# Nanobody design against a Corynebacterium killer protein

The target is the plasmid maintenance system killer protein from Corynebacterium, or possibly one domain of it: MEFRRNSLRRFHTNGVPPKYIPPELRAAARRKLVMIARATNINDLRIPPANHLERLSGNLDGYYSIRVNAQWRIIFIWTEKGAVDVEFTDYHH

The starting nanobody, numbered sequentially along its chain, is: QVQLVESGGGLVQPGGSLRLSCAASGSISSLNNMGWYRQAPGKQRELVAHINSDGDAAYADSVKGRFTISRDNAKNTVYLQMNSLKPEDTAVYYCNEKRVPGSGEPISIRDFKSSWGQGTQVTVSS

None of these binders has been made or assayed, so every structure and effect on binding is a computed prediction.

1. What happens when the starting design takes Ile109→Val and Phe112→Arg in CDR3? Prediction: a large loss. Ile109 originally lies against target Leu60 and Tyr91, and Phe112 against target Leu60, Ile75 and Thr89. The variant cannot be placed reliably, so its contacts are unknown. A charge probably suits this nonpolar patch poorly, but either mutation could be responsible.

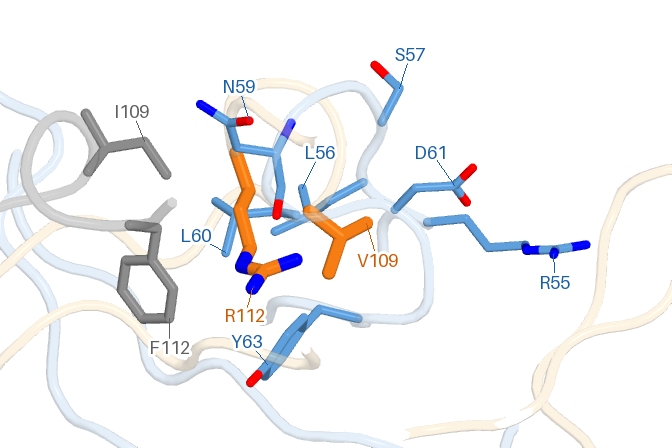
Ile109→Val and Phe112→Arg, laid onto the earlier pose, with old side chains gray, new ones orange and target residues, including Asn59, Leu60 and Tyr63, blue. These views use one predicted model apiece and draw its polar contacts as dashes; the text follows the consensus of the predictions, so the two can differ.

2. How do Asn33→Gln in CDR1 and Tyr59→Phe in CDR2 fare? Prediction: essentially no change. Gln33 still touches target Asp85 but gives up Asn33's hydrogen bond to it. Phe59 keeps the bond to target Glu80, which runs between backbones and needs no hydroxyl. The starting design remains the current lead.

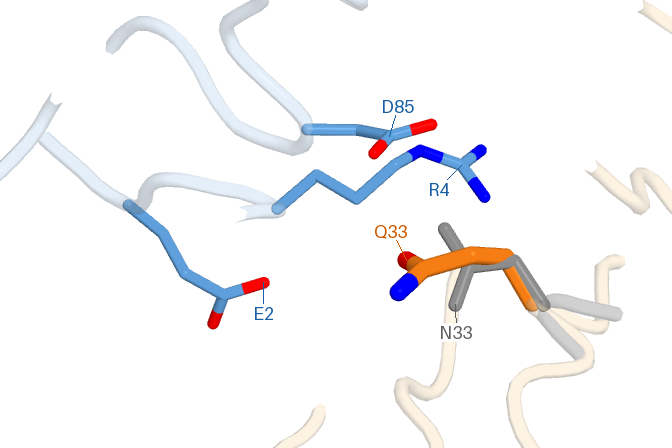
Asn33→Gln with target Glu2, Arg4 and Asp85.

3. What does Glu105→Gly do in CDR3? Prediction: binding stays about level. Glu105 only grazes target Arg5 and Tyr20, while Gly105 bonds to Arg5 through its backbone. The acidic side chain seems dispensable, but the variant is not adopted.

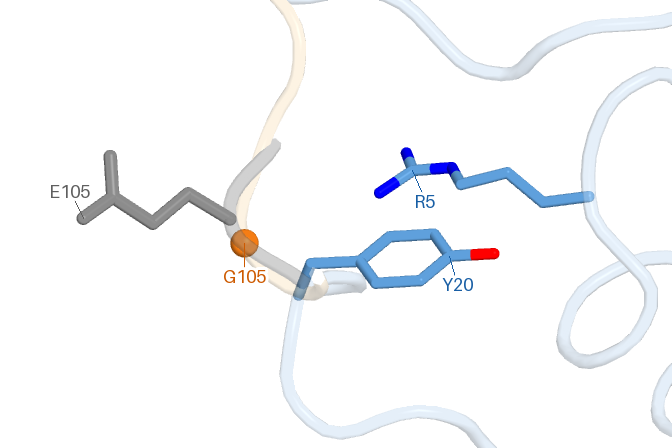
Glu105→Gly with target Arg5 and Tyr20.

4. And Gly104→Ser, one position earlier? Prediction: a loss. Gly104 hardly reaches the target, whereas the Ser104 backbone bonds to target Arg5. Elsewhere, binder Arg45 loses its salt bridge to target Asp61, and binder Phe112 leaves target Thr89. That salt bridge also disappears in variant 2 without penalty, so the cause is unclear.

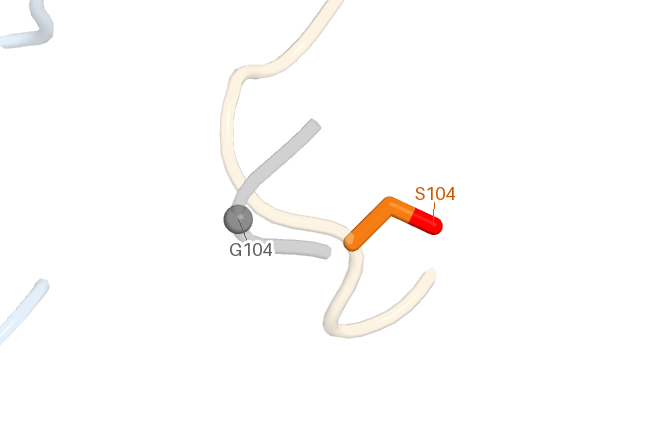
Gly104→Ser, with the old binder laid onto the new pose and no target residue close enough to draw.

5. What follows from His50→Val in CDR2 with Lys113→Thr in CDR3? Prediction: the pair brings a loss. His50 rests on target Ile77 and Val84, but the smaller valine reaches only Ile77, which binder Leu47 no longer touches. Position 113 merely brushes target Asn59 either way. Thinner packing may be to blame, though neither mutation is isolated.

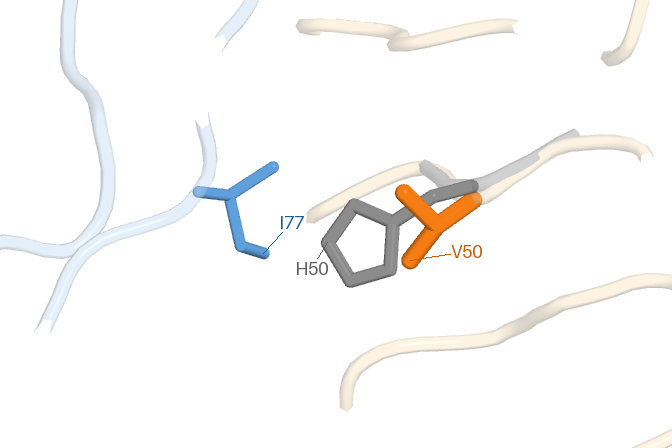
His50→Val with target Ile77, the old binder laid onto the new pose.

6. What about Ile109→Leu and Arg110→Gln in CDR3? Prediction: neither gain nor loss. Leu109 retains isoleucine's contacts with target Leu60, Tyr91 and Asp90 and adds Thr89, while Gln110 largely lets go of target His93. A similarly sized hydrophobic residue appears acceptable at 109. The current lead stands.

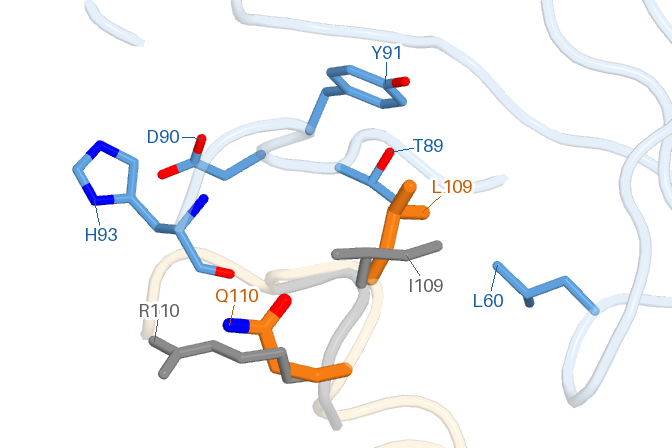
Ile109→Leu and Arg110→Gln with target Leu60, Thr89, Asp90, Tyr91 and His93.

7. How does Ser114→Asn affect CDR3? Prediction: a loss in binding. Ser114 hydrogen-bonds to both the backbone and side chain of target Asn59, whereas the longer Asn114 bonds to target Arg4. Binder Tyr37 also slips off target Gly62. A small side chain probably fits this target loop better.

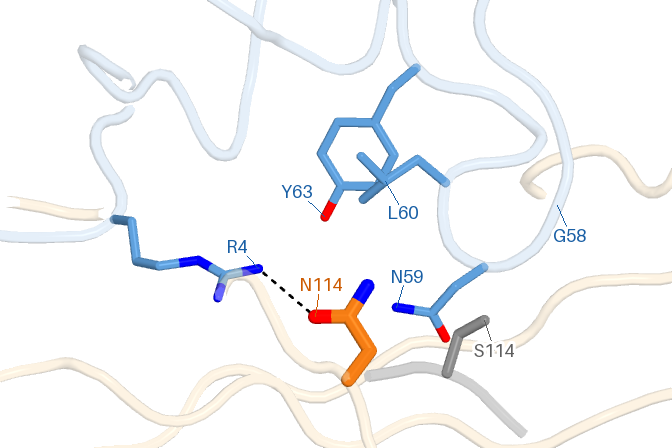
Ser114→Asn with target Arg4, Asn59, Leu60 and Tyr63.

8. What if Glu105→Gly is combined with Lys113→Tyr in CDR3? Prediction: a gain, making this variant the current lead. Gly105 again bonds to target Arg5. Elsewhere, binder Asn52 forms a hydrogen bond to target Glu2, and the binder's Lys98 backbone forms one to target Arg4. Since Glu105→Gly alone is neutral, the tyrosine seems to matter, by itself or with the glycine. Like the lysine, it only skims target Asn59, so its effect may be indirect.

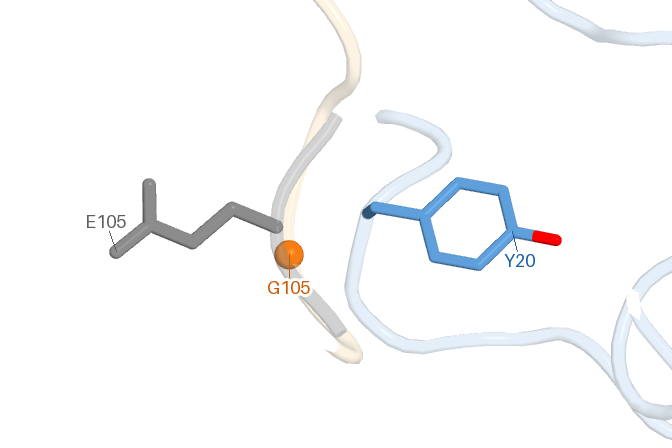
Glu105→Gly with target Tyr20.

9. Where does Lys98→Asn, near the start of CDR3, take the current lead? Prediction: to a loss. Lys98 lies along target Tyr63 and Ile77 and bonds to the backbone of target Asp61. Asn98 gives up those contacts, bonding to target Asp85 and resting on Arg4. Lysine's reach and nonpolar stem are probably what asparagine cannot supply.

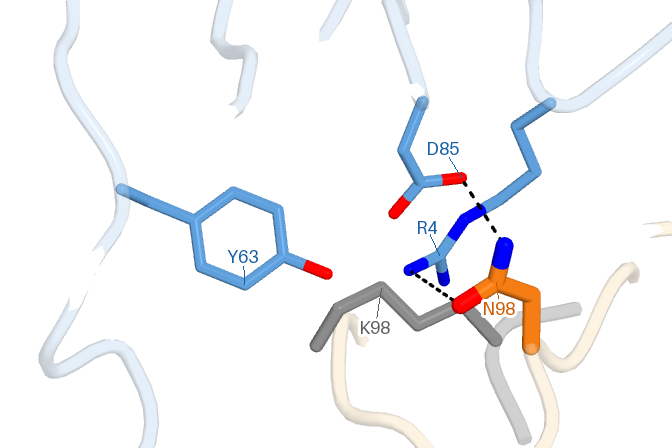
Lys98→Asn with target Arg4, Tyr63 and Asp85, the old binder laid onto the new pose.

10. What is the effect of Ile107→Phe in CDR3? Prediction: a loss. Both residues sit against target Arg5 and Glu87 and pair their backbone with target Asp90. The ring gains no partner, and binder Phe112 loses touch with Glu87. Crowding is possible, but the contacts explain little.

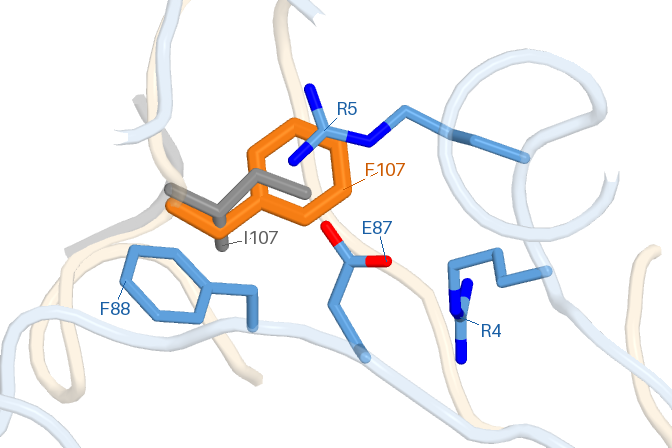
Ile107→Phe with target Arg4, Arg5, Glu87 and Phe88.

11. How do Ile109→Thr and Ser114→Leu work together in CDR3? Prediction: they produce a loss. Thr109 keeps isoleucine's partners and adds a bond to the backbone of target His92. Leu114 trades serine's hydrogen bond to target Asn59 for contact with target Tyr63. That echoes variant 7, although a polar threonine beside target Leu60 may also carry a cost.

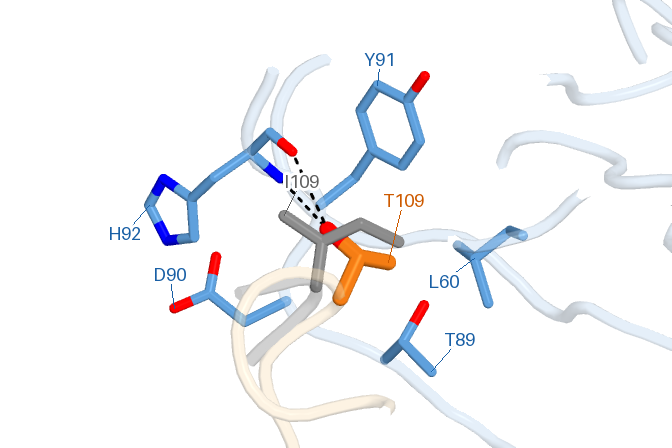
Ile109→Thr with target Leu60, Thr89, Asp90, Tyr91 and His92.

12. What comes of Ala57→Pro in CDR2 alongside Gly104→Ser in CDR3? Prediction: a gain, and both mutations join the current lead. Pro57 preserves alanine's backbone bond to target Lys81, and Ser104 stays at the fringe, while the binder's Ser103 backbone now bonds to target Arg5. Proline may steady CDR2. However, the serine's earlier loss comes in a design with Glu105 and Lys113, so neither mutation can take sole credit here.

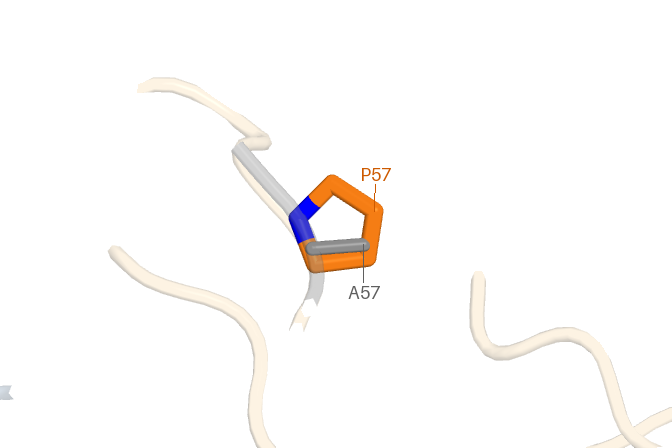
Ala57→Pro, with no target residue close enough to draw.

13. What does His50→Ile do in CDR2? Prediction: a large loss. In the current lead, His50 touches target Val84, whereas isoleucine touches Ile77. Binder Ala58 also parts from target Lys81, and binder Phe112 from target Tyr63. Both replacements at 50 abandon Val84, suggesting that the flat, polar ring fits better than a branched aliphatic group.

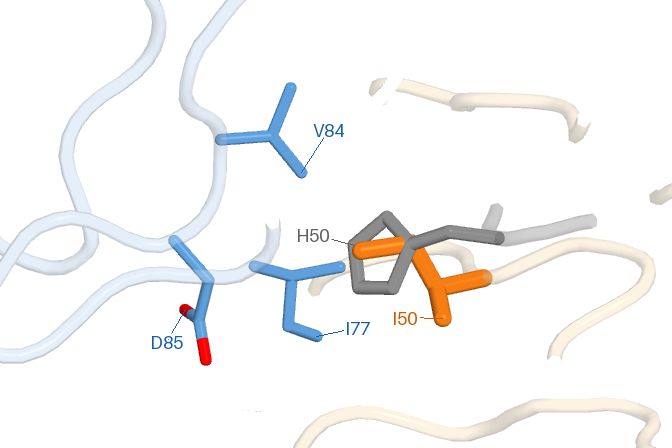
His50→Ile with target Ile77, Val84 and Asp85.

14. How does Ser104→Thr in CDR3 compare? Prediction: no appreciable change, so serine stays. Both residues make only glancing contact with target Arg5 and Tyr20, which presumably leaves room for the extra methyl.

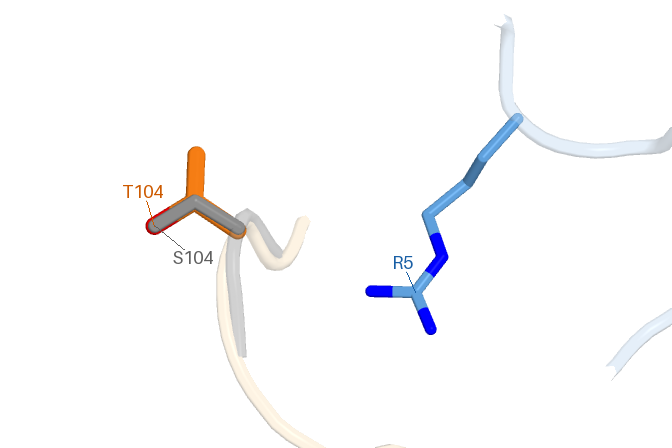
Ser104→Thr with target Arg5.

15. What about Ser29→Phe in CDR1? Prediction: a gain, and Phe29 enters the current lead. Neither residue contacts the target consistently. In the binder framework, Gln44 gains hydrogen bonds to target Leu56 and Asp61, while Tyr37 leaves target Gly62. Binder Lys98 loses its bond to target Asp61. The ring may shift how the nanobody sits, but no direct contact accounts for the gain.

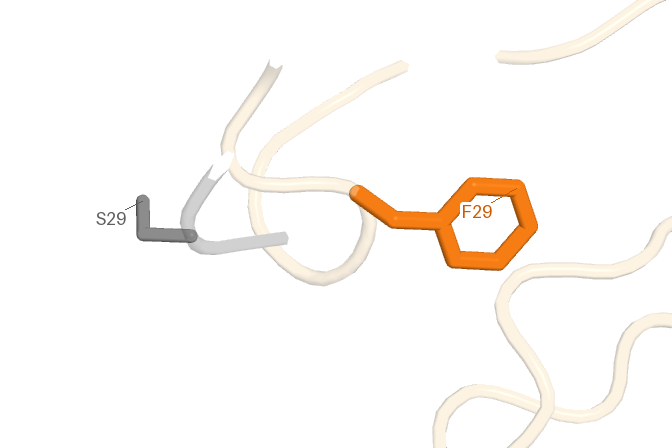
Ser29→Phe, with the old binder laid onto the new pose and no target residue close enough to draw.

16. What results from Asp56→Trp in CDR2 with Tyr113→Glu in CDR3? Prediction: a large loss. Trp56 rests on target Glu2, replacing an aspartate that sits close to that like charge. Glu113 lacks Tyr113's backbone bond to target Arg4, and binder Gln44 loses its newly gained bonds. Removing a repulsion should help, so suspicion falls on position 113, though this pair cannot settle it.

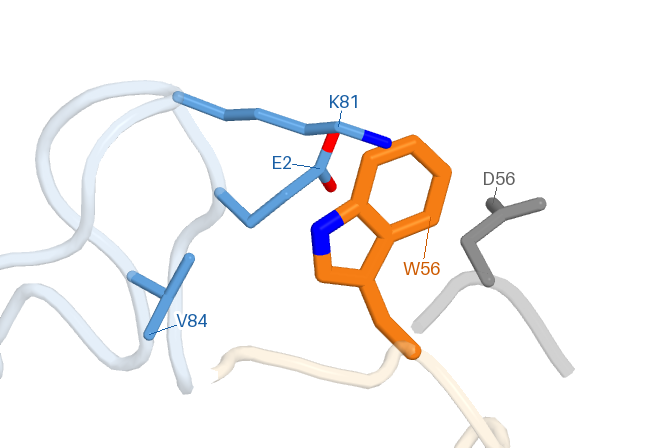
Asp56→Trp with target Glu2, Lys81 and Val84.

17. And if Asp56→Trp comes with Tyr59→Asn, also in CDR2? Prediction: little difference, and the current lead is kept. Trp56 spreads over target Glu2, Lys81 and Val84, while Asn59 keeps the backbone bond to target Glu80 and adds further contact there. Tryptophan can apparently be tolerated, which strengthens the case against Glu113 in variant 16.

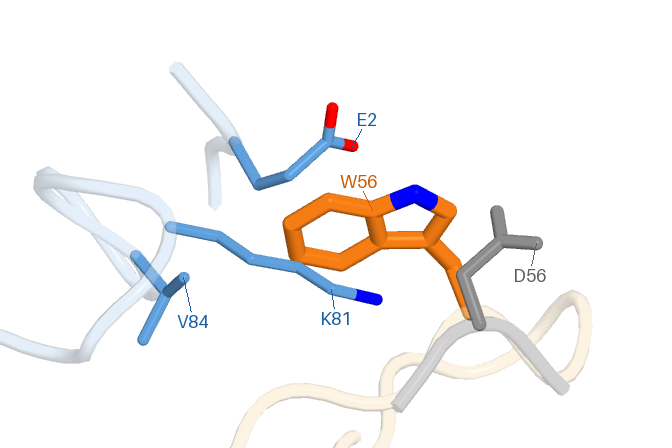
Asp56→Trp beside target Glu2, Lys81 and Val84.

The best design is variant 15, which carries Ser29→Phe, Ala57→Pro, Gly104→Ser, Glu105→Gly and Lys113→Tyr. It shows a large predicted gain over the start, and its interface is modelled with confidence.

Its sequence is: QVQLVESGGGLVQPGGSLRLSCAASGSIFSLNNMGWYRQAPGKQRELVAHINSDGDPAYADSVKGRFTISRDNAKNTVYLQMNSLKPEDTAVYYCNEKRVPGSSGPISIRDFYSSWGQGTQVTVSS

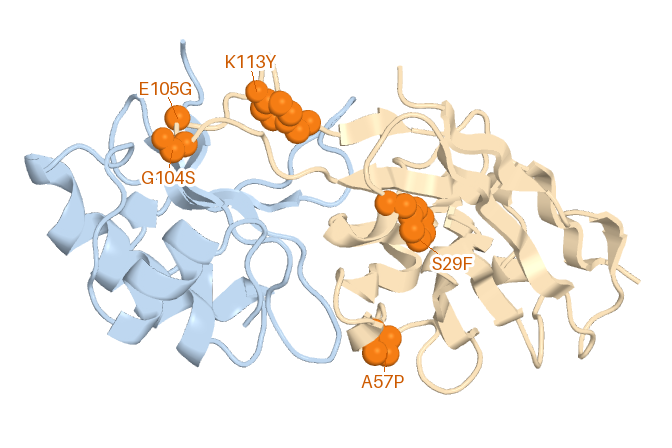
The final complex, with the target pale blue, the binder pale orange and side chains that differ from the start as orange spheres.

What does this target want from a binder? The predictions favor a CDR3 that pairs its backbone with target Asp90 through positions 107 and 109, and with target Arg4 and Arg5 through 99, 105, 112 and 113. Its preferred side chains are isoleucine at 107, isoleucine or leucine at 109, and phenylalanine at 112, the last two covering target Leu60. They also include a long lysine at 98 across target Tyr63 and Ile77, tyrosine at 113 and a small serine at 114.

Outside CDR3, the predictions favor His50 against target Val84, and backbone bonds from 57 and 59 to target Lys81 and Glu80, with latitude in the side chain at 59. Framework Gln44 and Arg45 hold the target's Arg55–Asp61 loop, and Lys64 forms a salt bridge with target Glu80. Phe29 appears to help indirectly, while Pro57, Ser104 and Gly105 are favored only in combinations.

The predictions argue against branched aliphatic residues at 50, asparagine at 98, phenylalanine at 107 and larger side chains at 114. On evidence from paired mutations only, they also discourage arginine at 112 and glutamate at 113.